# Substitutions in a nanobody designed against the B5 domain of phenylalanine–tRNA ligase

The target is the B5 domain of the phenylalanine–tRNA ligase beta subunit from Escherichia coli O157:H7.

Target sequence: PKRATITLRRSKLDRLIGHHIADEQVTDILRRLGCEVTEGKDEWQAVAPSWRFDMEIEEDLVEEVARVYGYNNIPD

Starting nanobody, numbered sequentially along the chain: QVQLVETGGGLVQPGGSLRLSCTASGFTFSESEMNWVRQAPGKGLEWLSGITPRRIRISYADSVKGRFTISRDNAKNTLYLQMNSLQPDDTAVYFCARRGLGPGGSLREAFDYWGQGTQVTVSS

The predicted pose of the binder on its target:
Amino acid sequence: PKRATITLRRSKLDRLIGHHIADEQVTDILRRLGCEVTEGKDEWQAVAPSWRFDMEIEEDLVEEVARVYGYNNIPD
Amino acid sequence: QVQLVETGGGLVQPGGSLRLSCTASGFTFSESEMNWVRQAPGKGLEWLSGITPRRIRISYADSVKGRFTISRDNAKNTLYLQMNSLQPDDTAVYFCARRGLGPGGSLREAFDYWGQGTQVTVSS
Repeated sequence: PKRATITLRRSKLDRLIGHHIADEQVTDILRRLGCEVTEGKDEWQAVAPSWRFDMEIEEDLVEEVARVYGYNNIPD
Repeated sequence: QVQLVETGGGLVQPGGSLRLSCTASGFTFSESEMNWVRQAPGKGLEWLSGITPRRIRISYADSVKGRFTISRDNAKNTLYLQMNSLQPDDTAVYFCARRGLGPGGSLREAFDYWGQGTQVTVSS
């Protein structure tokens, strides 16, 4: 079975969330979402698990990082 | 109290079809992502298909793609799985499950409520 490899760029993540999340936290969140994660320079490549079919494009990952990040903190 | 009740299982010959239903109560069904998962005898859980309210996405595991069709009727709070071209290795207990709020990194973590399951047996 083929799973989309989604590239998450640091610049896009920071712009859409409006907040800088430390690299280690982003990697941790992506792995807790079940993704196979490769860290790159100013980006991540993530392969979502099959049951996370709602994660297909970069914006989907941004939404999930924001949700899990806010889940661990009080949302603003 | 959240309840998910699966019906429609049974014994069917290879090549046959069954339609499973899952009736939901105790939550806003129309706003929830719903999924089908099965467990064959002596095996682990296998995710089969899911359907979301947002973006209206539907997805299938490769093992069932083309043979199974997930659908939902929000007015009846009911999730469906149409299963065609059934084979003996489709024999399993079939569960409907609701997506939880956690990160969802494993099948057990991904779903916060599960039905009791319905048995499907494919045998000649």

All structures and changes in binding described here are predictions, not measurements.

## 1. L107I

Leu107, in the binder's CDR3, rests against target Trp51. With L107I, predicted affinity increases, and this design becomes the template, the best so far and the basis for further substitutions. Ile107 meets the same ring, so its β-branched shape may simply fit there better.

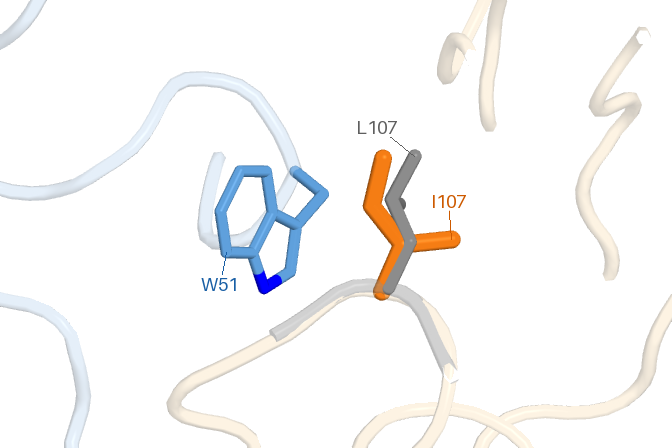
L107I beside target Trp51, with the old side chain in gray, the new one in orange and target residues in blue. In every panel, a dashed line is a polar contact in that particular model; the text follows the consensus of the predictions, so the two can differ.

## 2. T52M

T52M lengthens a CDR2 side chain that contacts target Phe53. The substitution is predicted to be tolerated, without gain, and is not kept. Met52 still touches Phe53, while binder Pro103 loses its backbone hydrogen bond to target Arg52. In this background the extra length finds no new partner.

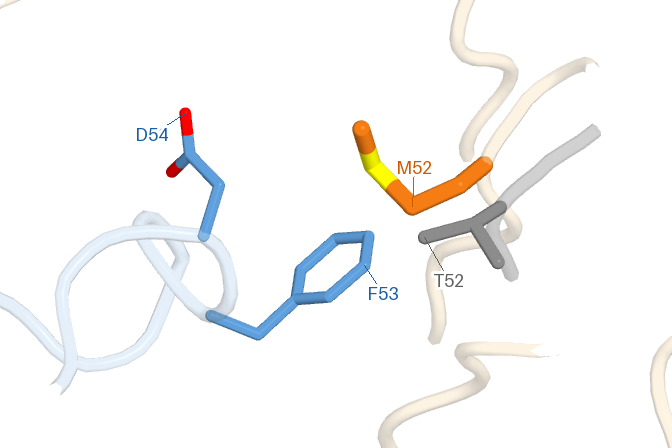
T52M with target Phe53 and Asp54.

## 3. G105A

G105A adds a methyl group to a CDR3 glycine whose backbone hydrogen-bonds to that of target Arg32. The result is a probable loss in predicted affinity, and the template stands. The bond survives, but binder Pro103 leaves target Val68, and binder Arg55 gains salt bridges to target Asp60 and Glu63. These mixed shifts offer no clear explanation.

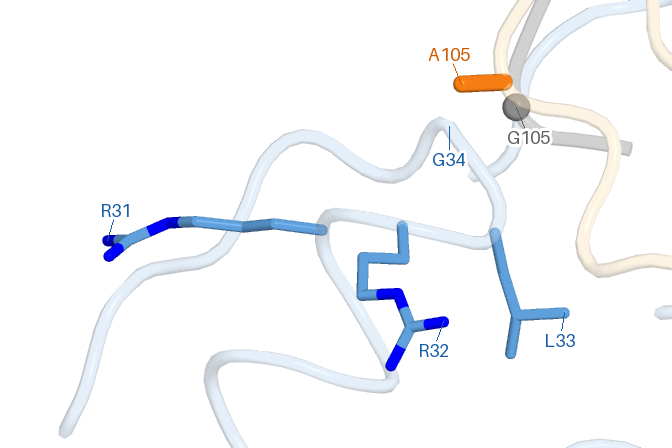
G105A with target Arg31, Arg32, Leu33 and Gly34.

## 4. F111I

Phe111 in CDR3 only grazes target Trp51. F111I is computed to be unfavorable and is dropped. Ile111 has no stable target contact, and binder Pro103 exchanges target Val68 for Leu33 and loses its hydrogen bond to target Arg52. The phenyl ring may therefore act indirectly, by supporting the shape of CDR3.

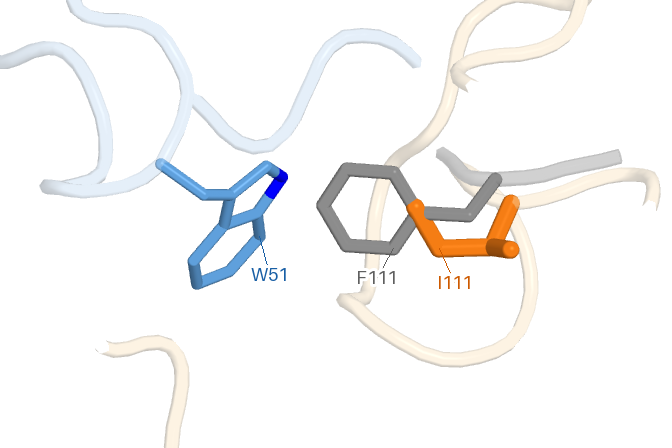
F111I near target Trp51.

## 5. P103A

P103A replaces a CDR3 proline that lies against target Arg32 and Val68 and hydrogen-bonds through its backbone to target Arg52. Predicted affinity is about unchanged, so the template keeps proline. Ala103 retains the bond and the Arg32 contact but no longer reaches Val68. The ring appears dispensable, although new polar contacts from binder Arg55 to target Asp54 and Asp60 may offset its loss.

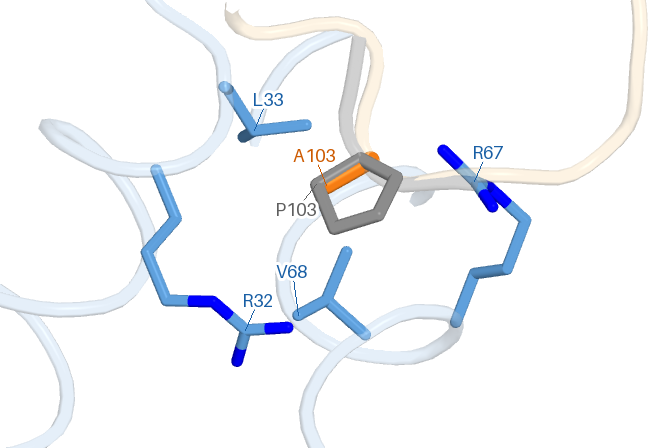
P103A with target Arg32, Leu33, Arg67 and Val68.

## 6. E33N/T52M/L101K/P103L

This step alters all three CDRs. Binder Glu33 and Thr52 both touch target Phe53, with Glu33 close to the like-charged target Asp54. The backbone of binder Leu101 bonds to target Arg67, and binder Pro103 contacts target Arg32, Val68 and Arg52. The combination scores above the template and replaces it.

Asn33 keeps the Phe53 contact without a negative charge, and Met52 now reaches both Phe53 and Asp54. Lys101 and Leu103 preserve the contacts of their predecessors, while binder Gly105 loses its backbone bond to Arg32. Relief of repulsion and fuller packing near Asp54 are plausible causes, but this step alone cannot apportion the gain.

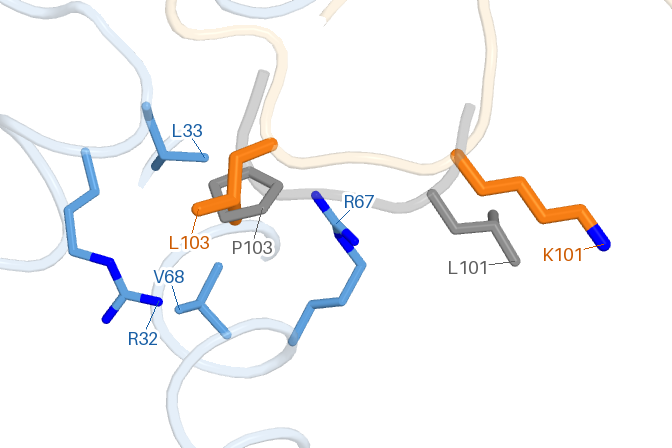
P103L and L101K with target Arg32, Leu33, Arg67 and Val68.

## 7. N33E/M52S/G105Y/I107P

Binder Asn33 and Met52 flank target Phe53, while binder Ile107 contacts target Trp51 and binder Gly105 skims that ring and target residues 32 to 34. Substituting all four gives a large predicted loss, and none is kept. The nanobody adopts another pose, with its Tyr105 among target residues including Leu16, Ile17 and Ile74, its Glu33 and Pro107 at target Tyr71, and its Ser52 without a lasting partner. Disturbing the contacts to both aromatic residues at once may undo the original arrangement.

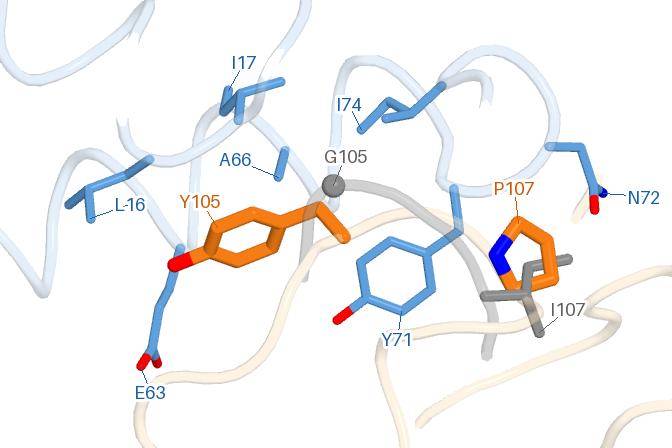
G105Y and I107P with target Leu16, Ile17, Glu63, Ala66, Tyr71, Asn72 and Ile74.

## 8. L103G/G105P/S106T/I107P

These substitutions all fall in CDR3, where Leu103 leans on target Arg32 and Val68, Gly105 and Ser106 brush target Trp51, and Ile107 sits firmly against it. The variant scores far below the template and is discarded. No reliable binding geometry emerges. A relocated glycine and two new prolines could reshape the loop, though no single substitution can be blamed.

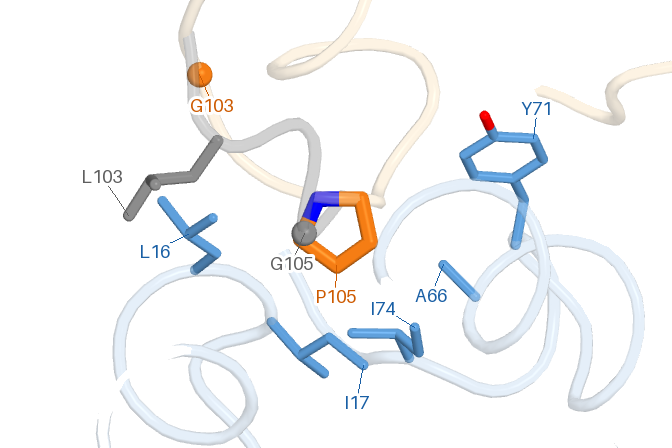
G105P and L103G with target Leu16, Ile17, Ala66, Tyr71 and Ile74.

## 9. G50Y

G50Y puts a large ring on a CDR2 glycine in marginal contact with target Phe53. It is predicted to be severely damaging, and glycine stays. The binder docks differently, with its Tyr50 against target Arg67. The absence of a side chain at position 50 probably leaves room for Phe53, which a tyrosine would crowd out.

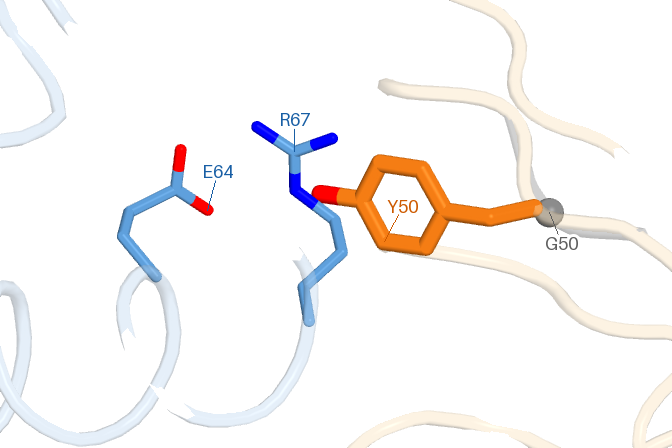
G50Y with target Glu64 and Arg67.

## 10. R57Y

Arg57 in CDR2 lies along target Phe53, hydrogen-bonds to the backbone of target Asp54 and forms salt bridges with target Glu56 and Asp60. R57Y is computed to be roughly neutral and is not adopted. Tyr57 contacts Phe53 and Glu56 and hydrogen-bonds to the latter, while binder Asp62 gains a salt bridge to target Arg3. These interactions may compensate for the lost ion pairs.

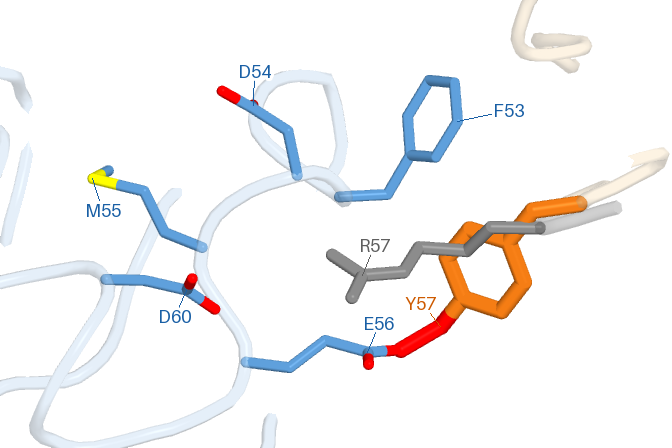
R57Y with target Phe53, Asp54, Met55, Glu56 and Asp60.

## 11. F111K

F111K introduces a charge at the CDR3 phenylalanine that lightly touches target Trp51. Predicted affinity decreases sharply, and the template is retained. The binder can no longer be placed with confidence. Together with step 4, this suggests a structural role for the aromatic ring that neither isoleucine nor lysine fills.

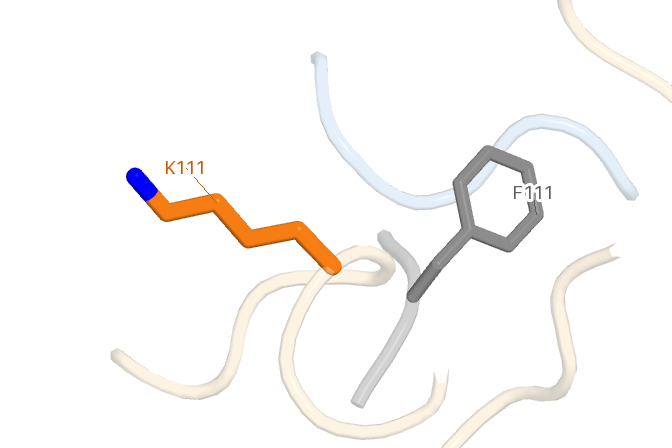
F111K, with no target residue near enough to be drawn.

## 12. M52Y/R57N/G105Q/A110F

Binder Met52 and Arg57 engage target Phe53 and its acidic neighbors, whereas binder Gly105 and Ala110 sit at the edge of target Trp51. The set is computed to be strongly unfavorable and is rejected. Its pose is too uncertain for contacts to be assigned. Three enlarged side chains may crowd the interface while Asn57 forfeits the salt bridges, but these effects cannot be separated.

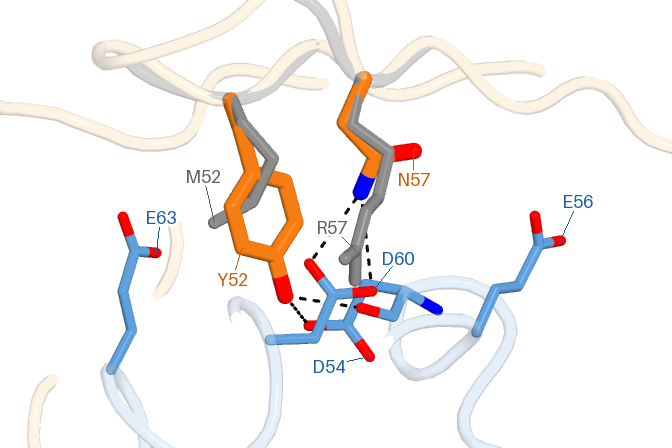
M52Y and R57N with target Asp54, Glu56, Asp60 and Glu63.

## 13. M52T

M52T restores the starting residue where binder Met52 spans target Phe53 and Asp54. The reversion scores below the template, so methionine remains. Thr52 touches only Phe53. Binder Asn33 also loses that ring, binder Arg57 its salt bridge to target Glu56, and binder Arg99 its packing against target Arg52. Since methionine is neutral in step 2, its value seems to depend on the other substitutions of step 6, alongside which it reaches Asp54.

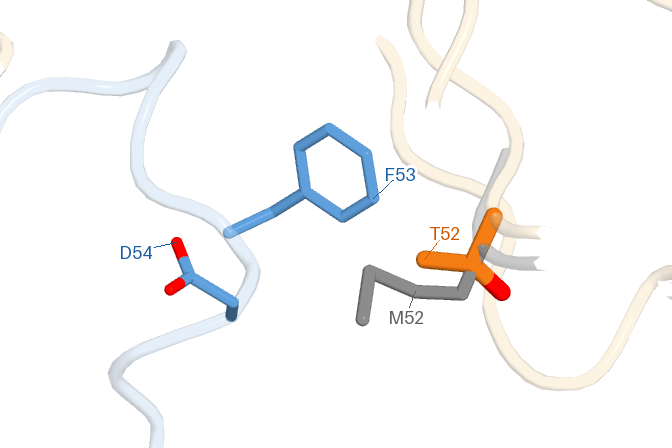
M52T with target Phe53 and Asp54.

## 14. G105P

G105P, part of the set in step 8, is now made alone at a binder glycine in glancing contact with target Arg32, Leu33, Gly34 and Trp51. It is predicted to be advantageous and enters the template. Pro105 touches the target just as lightly, but binder Ala110 now settles against Trp51. Proline restricts the backbone far more than alanine does and may hold CDR3 in a suitable shape. The loss in step 8 evidently does not come from this substitution by itself.

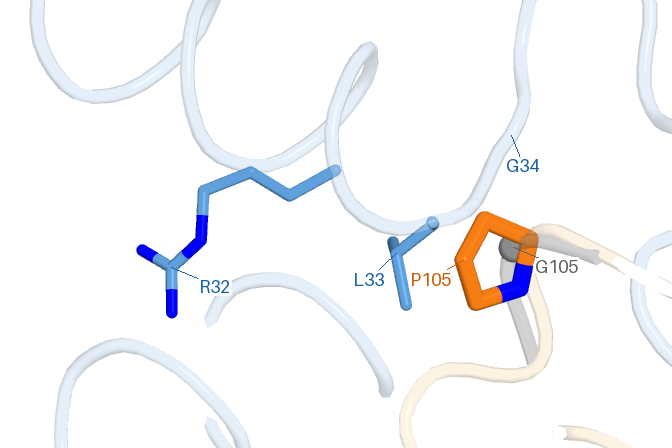
G105P with target Arg32, Leu33 and Gly34.

## 15. R57K/S59W/S106L/I107T

Binder Arg57 and Ser59 border target Phe53, with Arg57 also pairing with target Glu56 and Asp60. Binder Ile107 and, more loosely, Ser106 meet target Trp51. The four substitutions bring a large predicted loss and are not carried forward. No dependable pose is found. Tryptophan may be too bulky beside Phe53, and threonine offers Trp51 less nonpolar surface, but neither is tested alone.

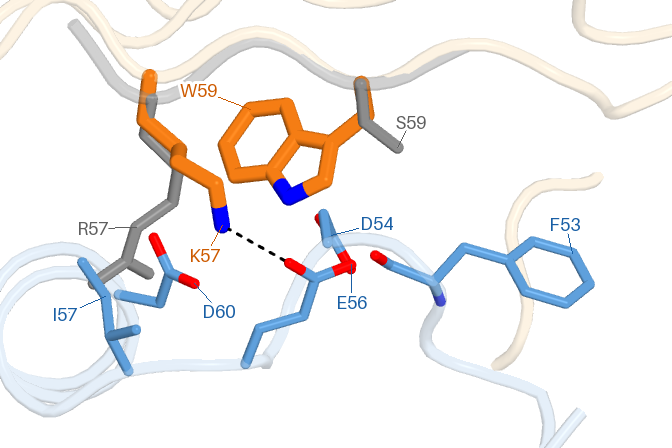
R57K and S59W with target Phe53, Asp54, Glu56, Ile57 and Asp60.

## 16. P105N

P105N replaces the binder proline that skirts target Trp51 and residues 32 to 34. The variant scores about level with the template, which keeps proline. Asn105 hydrogen-bonds to the backbone of target Arg32 and contacts target Leu33, while binder Leu103 loses Leu33 and binder Ala110 loses Trp51. Direct contact seems to make up for the lost loop restraint.

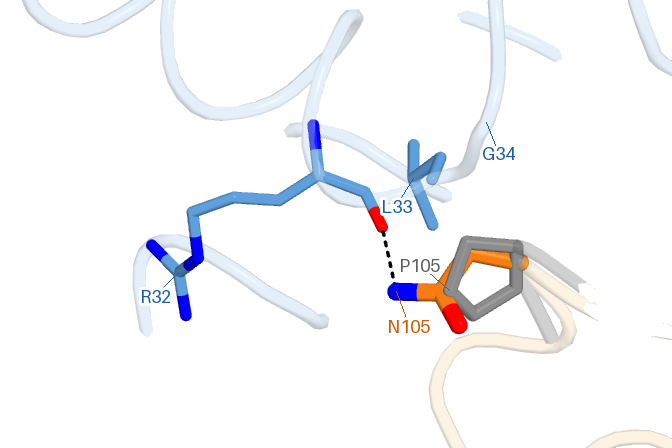
P105N with target Arg32, Leu33 and Gly34.

## 17. N33E

N33E returns the starting glutamate to the CDR1 position that touches target Phe53. Predicted affinity decreases steeply, and asparagine is kept. The variant has no well-defined pose. Glu33 lies near target Asp54 in the starting complex, so renewed repulsion is a likely cause, which also supports a contribution from E33N in step 6.

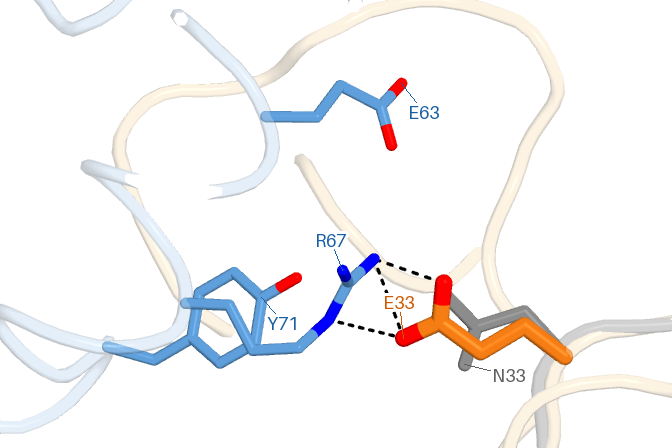
N33E with target Glu63, Arg67 and Tyr71.

## 18. R99L/G102L/S106T/I107P

Binder Arg99 lies against target Arg52 and near target Arg67 despite their like charges, and the backbone of binder Gly102 bonds to Arg67. Binder Ser106 and Ile107 adjoin target Trp51. The combination is predicted to be highly damaging and is set aside. With no trustworthy pose, the cause is uncertain, but distortion of CDR3 may outweigh any relief of repulsion. I107P is shared with steps 7 and 8, which makes it suspect, although it is never isolated.

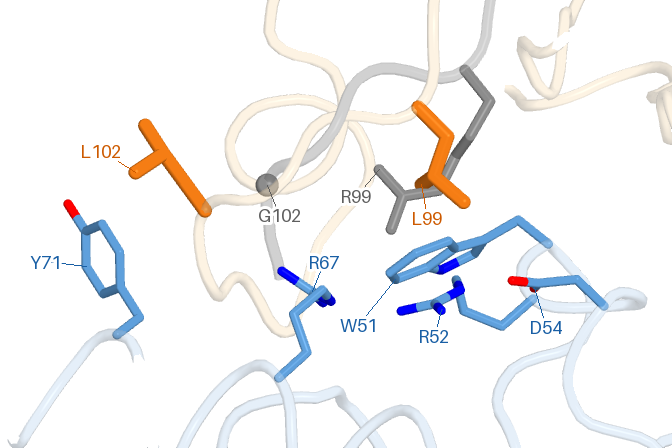
R99L and G102L with target Trp51, Arg52, Asp54, Arg67 and Tyr71.

## The best design and what the predictions favor

The best design is the template from step 14, carrying E33N/T52M/L101K/P103L/G105P/L107I. Its predicted affinity is far above that of the starting nanobody, and its interface is modelled with moderate confidence.

Final sequence: QVQLVETGGGLVQPGGSLRLSCTASGFTFSESNMNWVRQAPGKGLEWLSGIMPRRIRISYADSVKGRFTISRDNAKNTLYLQMNSLQPDDTAVYFCARRGKGLGPSIREAFDYWGQGTQVTVSS

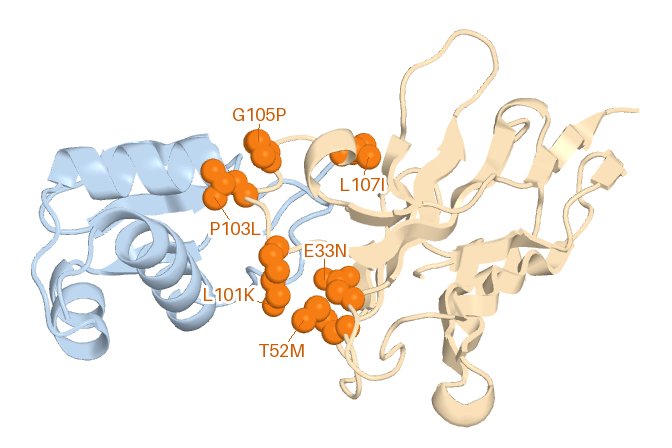
The final complex, with the target in pale blue, the binder in pale orange and side chains that differ from the start as orange spheres.

The predictions favor a binder that encloses target Trp51 and Phe53, both of which meet the binder's framework Trp47. Around Phe53 and its acidic neighbors, the preferred binder residues are an uncharged Asn33, a long, flexible Met52 and a Gly50 that leaves space, with Ser59 also lining the site. Binder position 57 accepts arginine or tyrosine, each able to touch the ring and make a polar contact with target Glu56.

In CDR3, the predictions favor isoleucine over leucine at 107, lying with Ala110 against target Trp51. The backbone of binder residues 101 to 104 hydrogen-bonds to target Arg67, Arg52 and Trp51, and Leu103 adds nonpolar contact with target Arg32, Leu33 and Val68. Proline and asparagine serve about equally at binder position 105, and Phe111 is worth keeping despite its slight contact.

The predictions disfavor a negative charge at binder position 33, bulk at 50 and loss of the aromatic ring at 111. They also disfavor, with less certainty about the cause, combinations that put proline at 107 or add large side chains around the target's two aromatic residues.